# Reading the interface of a DUF4426 minibinder

The starting design was a helical, 92-residue minibinder against a DUF4426 domain-containing protein from Leeuwenhoekiella. Its helix 4 lay across the target's strands, helix 3 met a neighbouring loop, and helix 2 touched the edge of the site.

Target sequence: MVMKQLTISCILLFSVSSITFSQNLTESDSLKYGIAKIIKNDEVLAESFKQGAVYTIAYLNQLEPELKGYASFSFEEKGNMATKIYNLVSGGFNKKKPQPVSFTTPKGTIKFEYGQSETDSVWVRLAQYDVNNRLEANSKYLSPEHIKQLLEQ

Starting binder sequence: SDEEKLEKIQDDIGKKVEAGEKPPLTDELKNLLINILVDDDKLLTSFKKFAKKIQELAKTNPAGKEAYFFLQQVLINTMVARTLQSEAKVQQ

This is the structural model for those sequences.
Amino acid sequence: MVMKQLTISCILLFSVSSITFSQNLTESDSLKYGIAKIIKNDEVLAESFKQGAVYTIAYLNQLEPELKGYASFSFEEKGNMATKIYNLVSGGFNKKKPQPVSFTTPKGTIKFEYGQSETDSVWVRLAQYDVNNRLEANSKYLSPEHIKQLLEQ
Amino acid sequence: SDEEKLEKIQDDIGKKVEAGEKPPLTDELKNLLINILVDDDKLLTSFKKFAKKIQELAKTNPAGKEAYFFLQQVLINTMVARTLQSEAKVQQ
Repeated sequence: MVMKQLTISCILLFSVSSITFSQNLTESDSLKYGIAKIIKNDEVLAESFKQGAVYTIAYLNQLEPELKGYASFSFEEKGNMATKIYNLVSGGFNKKKPQPVSFTTPKGTIKFEYGQSETDSVWVRLAQYDVNNRLEANSKYLSPEHIKQLLEQ
Repeated sequence: SDEEKLEKIQDDIGKKVEAGEKPPLTDELKNLLINILVDDDKLLTSFKKFAKKIQELAKTNPAGKEAYFFLQQVLINTMVARTLQSEAKVQQ
């Protein structure tokens, strides 16, 4: 199967204000601004945060079935990056067999992978792959409305 | 030690939830737990197992439900902090 990957080379530039990391350990809740929290059956499936120009998305990792672990990734909001990501992902909700939307980072690849919900709607899950293309984490499938909320659209 | 602190915190929360009592789920406790968990994978794994135990209690116990939500918030903020720390080191 030849898959035409639309590899959107998003250079995730991190702010040099990473100096605030040591303060993060003592001020984590006060420095973070929650955007959206996706809850189902008393579980937080995903939550997004924006601190300065940095978006962070955390999600309940489905690869750890015996543990309640979360995975996360971040990106810098340059040039309306959250809107660009949302527009690319939203394009797949109207397709019969949408291809994943991929973002290459120095640590590997972040993918939005489509699937069908129990109601036959096209939903999408977050997945993170390492530099050897090994799956490290994935979320449950999330609705278009969930993605819209997580990205503040 | 951080291991002893974590064990005591988990025991205190577990006992109160099992008794149907609301443990003191404060922002100070959340920050303490995050600081313990950001640098120690063994303790993080232990805490994840504890969170699953509380989730099972939450099925029949309202105090467990509130405790489980708190533990999820600790886990989420821990992973966010780890992600941001890891990205800062890569840039240096």

All structures, and all judgments of whether binding strengthened, weakened or held, were computed rather than measured. Each variant applied its edits to the best design so far.

## The target's loops and strands

In silico, the K48Q, Q91I variant's affinity declined sharply relative to the starting design. In helix 3, Lys48 had formed a salt bridge with target Glu64, while Gln91 in helix 4 had rested against target Phe14. Neutral glutamine cannot keep that bridge, a plausible cost, although the variant could not be placed reliably.

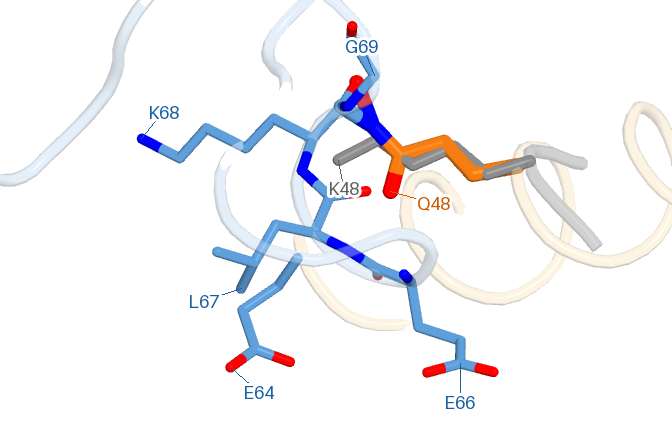
K48Q beside target Glu64 and Leu67, with the old side chain gray, the new one orange and target residues blue. Throughout, dashed lines are the polar contacts of just the one model drawn; the text counts only contacts that most of the models share.

After Y68Q and E87Y, the binder was predicted to hold the target far more loosely than the start did. Its position 68 traded a hydrogen bond to target Glu43 for one to the Asp42 backbone. Position 87 traded a hydrogen bond to target Ser74 for packing against Ser74 and Phe14. Binder Gln72 also lost its bond to target Tyr70, suggesting wider disruption.

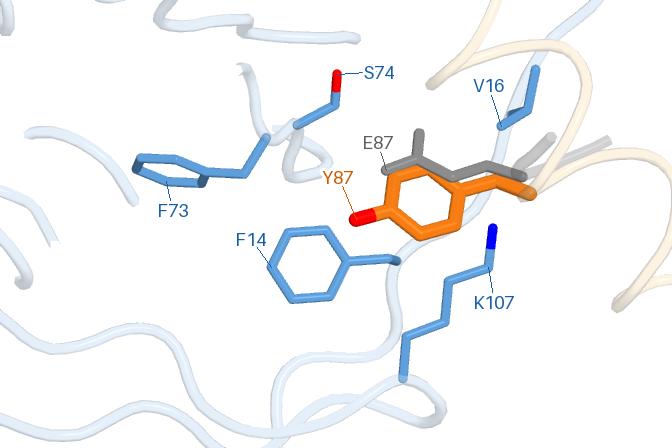
E87Y near target Phe14 and Ser74.

For the I76G, T83D variant, computed affinity fell far below the start's. Binder Ile76 had nestled among target Val44, Phe49 and Tyr70, and binder Thr83 had hydrogen-bonded to target Ser72. No dependable pose emerged, but glycine would vacate that hydrophobic patch, and both replacements tend to weaken helices.

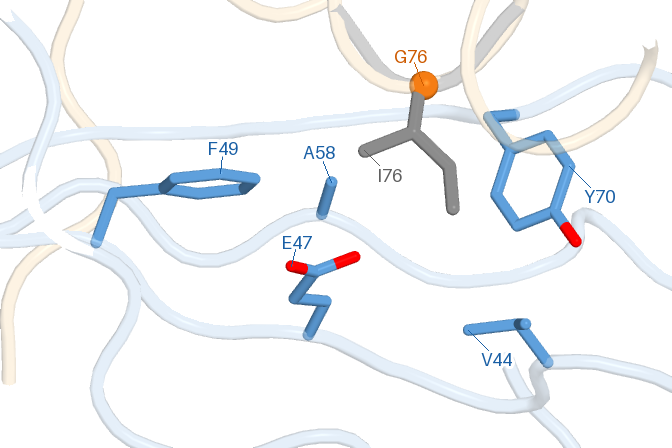
I76G, laid onto the earlier pose, with target Val44, Phe49 and Tyr70.

The F69M, V90A variant's modelled affinity improved over the start. Binder Phe69 had packed against target Lys37 and Val44, whereas methionine only brushed target Ile39, Asp42 and Val44. Position 90 lost a glancing contact with target Lys107. Flexible methionine may have fitted more easily, though the contacts did not explain the gain. Both edits were carried forward.

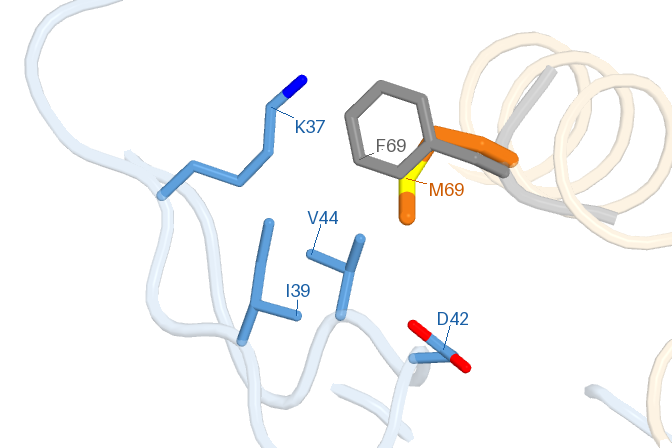
F69M among target Lys37, Ile39, Asp42 and Val44.

With K65E and Q85H, the predicted hold was much looser than that of the best design so far. Binder Lys65 had formed a salt bridge with target Asp42, and binder Gln85 had grazed target Phe21. Neither replacement made a lasting contact. Putting a negative charge near an aspartate was the likelier problem.

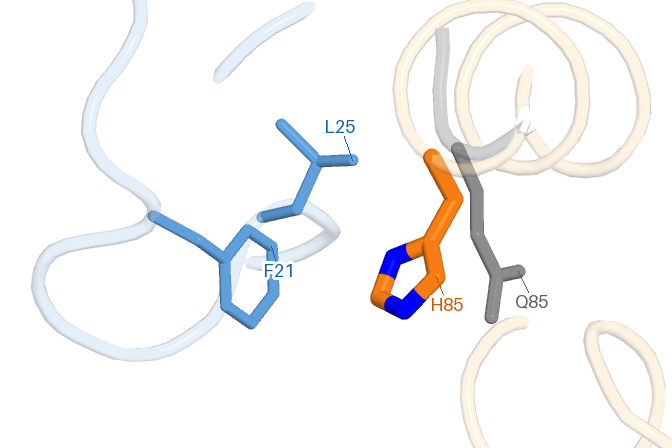
Q85H near target Phe21 and Leu25.

## The middle of helix 4

For I76T with A81S, expected affinity dropped steeply. Binder Ala81 had had no regular partner, whereas Ile76 had covered the target's hydrophobic patch. The new pose was uncertain, but threonine, though branched like isoleucine, is probably too small and polar for that surface.

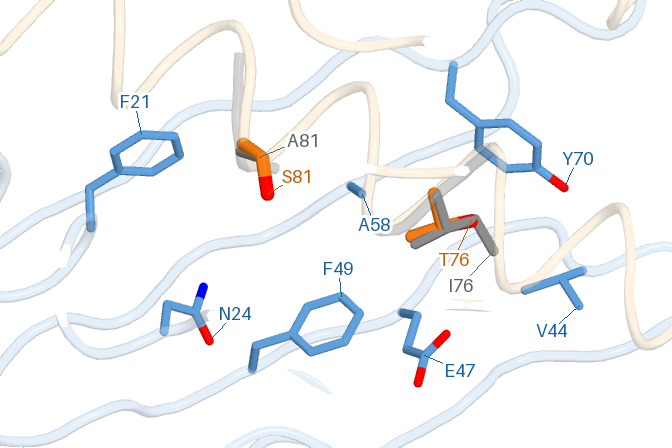
I76T and A81S, laid onto the earlier pose, with target Phe21, Val44, Phe49 and Tyr70.

In silico, the N31W, I76L variant's affinity declined relative to the best design so far. In helix 2, Trp31 gained packing against target Thr26, Glu27 and Ser28. The binder shifted, and its Leu76 kept target Phe49 and Tyr70 but exchanged Val44 for Glu47 and Ala58. Shape may therefore matter here alongside hydrophobicity.

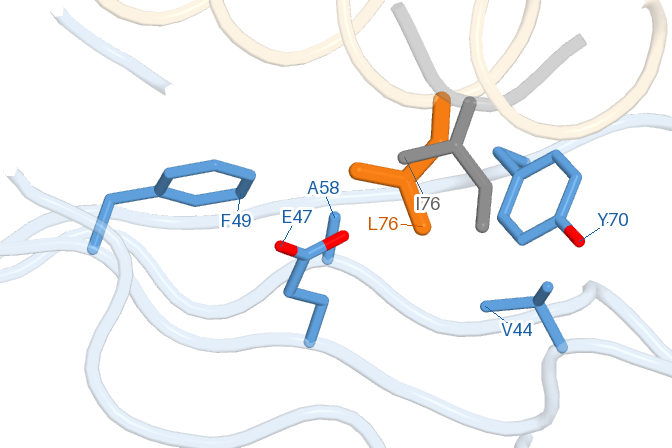
I76L among target Val44, Glu47, Phe49, Ala58 and Tyr70.

After K48E and I76V, the binder was predicted to grip far more loosely. No trustworthy pose was obtained, and either edit could have been responsible. Glutamate would repel target Glu64, the lysine's former partner, while valine would reach less far toward target Val44, Phe49 and Tyr70.

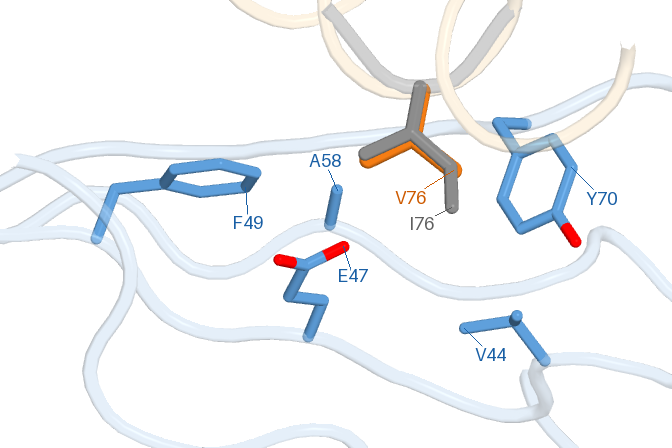
I76V, laid onto the earlier pose, with target Val44, Phe49 and Tyr70.

For the K52R, V80H variant, computed affinity fell sharply. Binder Lys52 had sat near the like charge of target Lys68, a mismatch arginine would preserve. Binder Val80 had lain against target Phe49 and Thr56, where a larger, more polar histidine may not fit. The variant's placement remained unresolved.

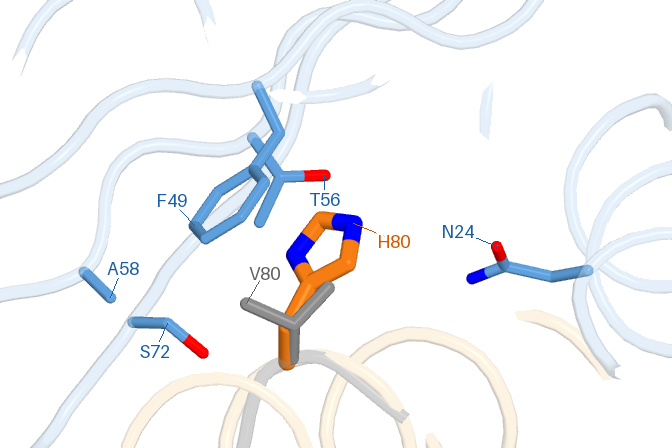
V80H, laid onto the earlier pose, with target Phe49 and Thr56.

The V38L, L75W variant's modelled affinity declined greatly. Val38, in helix 2, had made no consistent target contact, while binder Leu75 had leaned on target Tyr70. Tryptophan may have crowded that spot, although there was no reliable pose to confirm it.

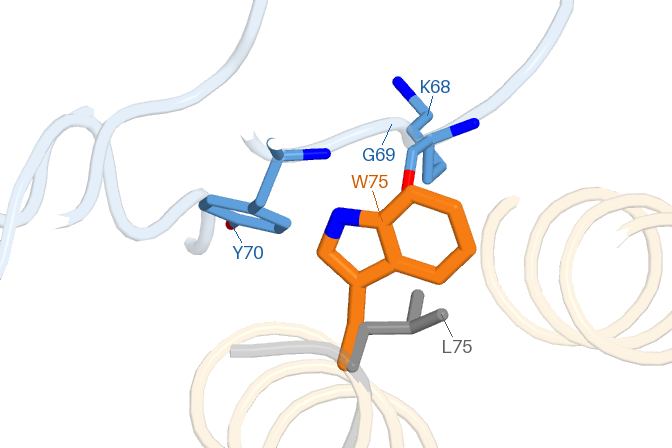
L75W, laid onto the earlier pose, with target Lys68, Gly69 and Tyr70.

## Polar contacts along helix 4

With K65L and E87W, the binder was expected to hold on much more weakly. Leucine could not reproduce the salt bridge to target Asp42, and bulky tryptophan replaced a glutamate that had touched target Phe14 and hydrogen-bonded to Ser74. With the pose uncertain, both remained suspects.

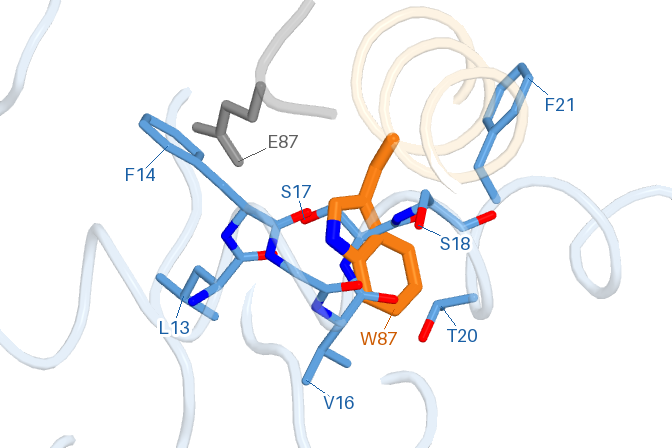
E87W, laid onto the earlier pose, with target Leu13, Phe14 and Phe21.

For L84T with E87M, predicted affinity fell below that of the best design so far. The binder shifted, and its position 84 lost light contacts with target Val54, Thr56 and Ser74. Binder Met87 touched target Ser74 without the former hydrogen bond or Phe14 packing, perhaps loosening this end of the helix.

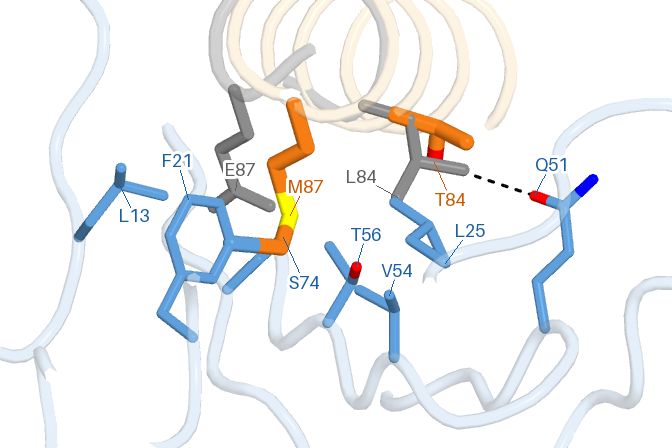
L84T and E87M near target Val54, Thr56 and Ser74, with the old binder laid onto the new pose.

In silico, the Q72R, E87I variant's affinity declined steeply. Binder Gln72 had hydrogen-bonded to target Tyr70 and the backbone of Asp42 and Val44. Glutamine's side chain both donates and accepts hydrogen bonds, which arginine's cannot mimic, and isoleucine would forfeit the bond to target Ser74. No clear pose emerged.

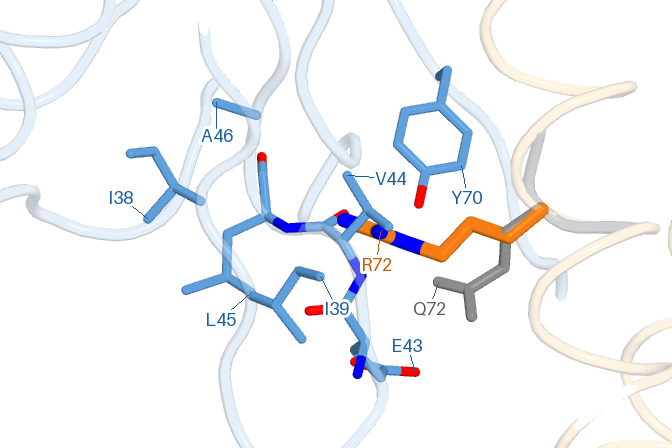
Q72R, laid onto the earlier pose, with target Glu43, Val44 and Tyr70.

After Q73H and S86Q, the modelled hold was looser. In a shifted pose, binder His73 kept a hydrogen bond to target Lys37 but lost the one to Glu47, while binder Gln86 still bonded to target Lys107. The missing link may explain the decline.

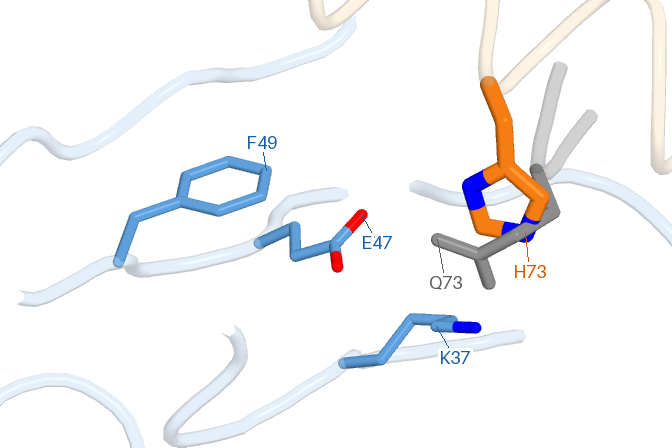
Q73H near target Lys37, Glu47 and Phe49.

For the Q55K, E87I variant, computed affinity stayed about level with the best design so far, and neither edit was kept. In helix 3, Lys55 replaced hydrogen bonds to target Glu43 and Lys68 with a salt bridge to the former and a like charge near the latter. Binder Ile87 only skimmed target Leu12 and Ser74, so gains and losses may have cancelled. Tolerance of E87I here suggested that Q72R had been the costlier edit in their pairing.

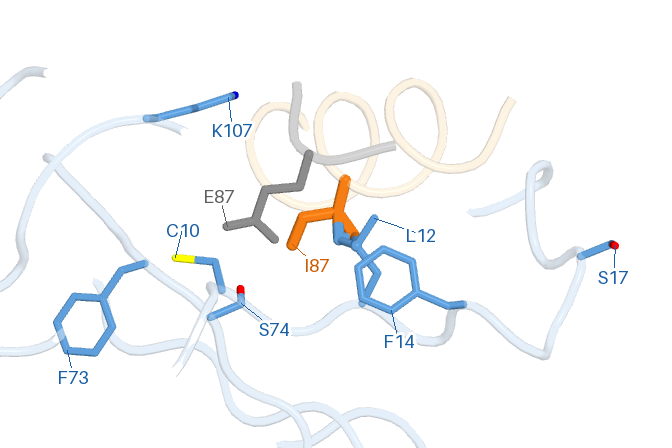
E87I near target Leu12, Phe14 and Ser74.

## Around target Tyr70 and the ends of helix 4

The L75H, S86E variant's predicted affinity improved over the best design so far. Binder His75 lay against target Gly69 as well as Tyr70, and binder Glu86 turned a hydrogen bond with target Lys107 into a salt bridge. The pose shifted, costing contacts such as binder Gln55's bond to target Lys68. The compact ring, the charge pairing or both may have outweighed those losses, and both edits were carried forward.

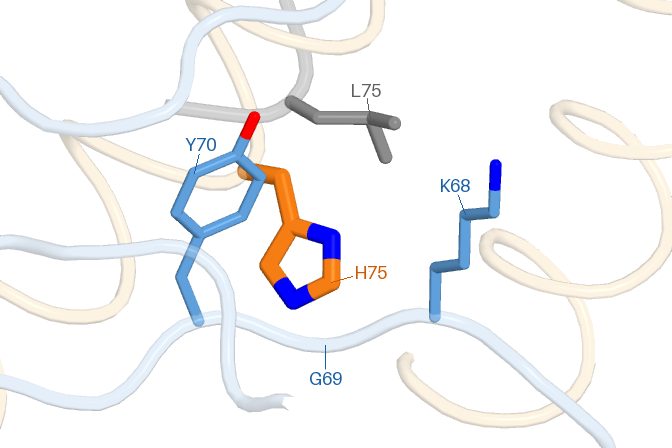
L75H beside target Lys68, Gly69 and Tyr70.

After K65N and Q91D, the binder was predicted to hold on far more loosely than that updated design. In an altered pose, its position 91 moved from target Ile8 to Ser15 and Val16. Binder Asn65 scarcely reached target Asp42, again suggesting that the lysine's salt bridge mattered.

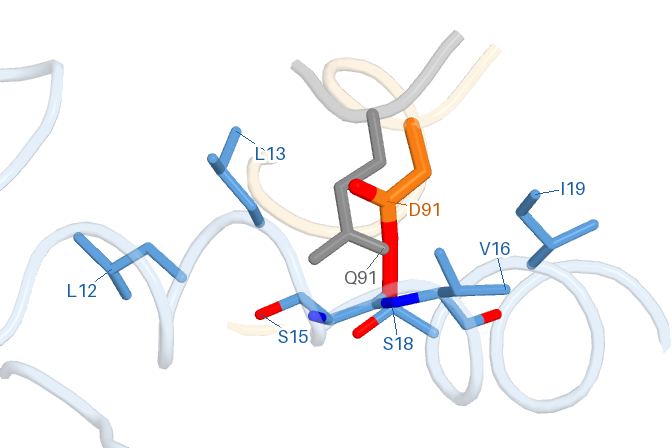
Q91D near target Ser15 and Val16, with the old binder laid onto the new pose.

For T45I with H75Y, computed affinity fell sharply. Position 45, in helix 3, lost a faint contact with target Leu67. Binder Tyr75 still met target Gly69 and Tyr70, but the pose moved, separating binder Lys49 from target Leu67 and breaking binder Gln72's bond to the target's Asp42 backbone. The larger ring may have displaced its neighbours.

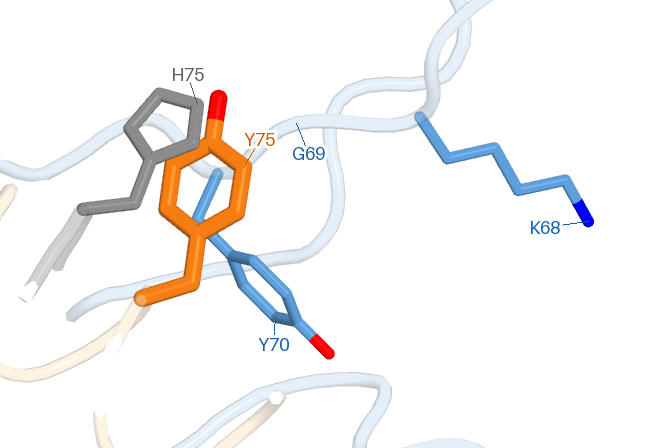
H75Y beside target Lys68, Gly69 and Tyr70.

## The whole interface

The best design overall carried F69M, L75H, S86E and V90A, and its predicted binding ranked far above the start's.

Final binder sequence: SDEEKLEKIQDDIGKKVEAGEKPPLTDELKNLLINILVDDDKLLTSFKKFAKKIQELAKTNPAGKEAYMFLQQVHINTMVARTLQEEAKAQQ

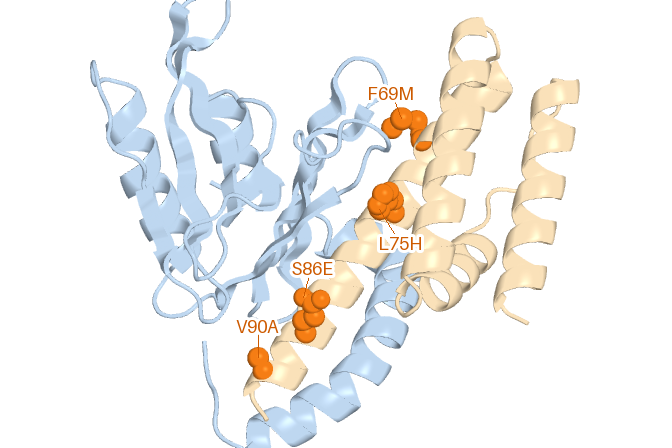
The final complex, with the target pale blue, the binder pale orange and side chains that differ from the start as orange spheres.

Because edits came in pairs, preferences at single positions remain inferences. The predictions favored a hydrophobic centre on helix 4, with Ile76 against target Val44, Phe49 and Tyr70, and compact Val80 against target Phe49 and Thr56. Around it, they favored hydrogen bonding from binder Gln72, Gln73 and Thr83, and complementary charges: binder Lys48, Lys65 and Glu86 opposite target Glu64, Asp42 and Lys107, respectively. Flexible methionine at binder position 69 and a modest histidine ring at 75 completed the preferred surface.

The predictions argued against shrinking or reshaping the binder's Ile76, placing large aromatics at 75 or 87, enlarging Gln72 or Val80, and removing the positive charge at 48 or 65.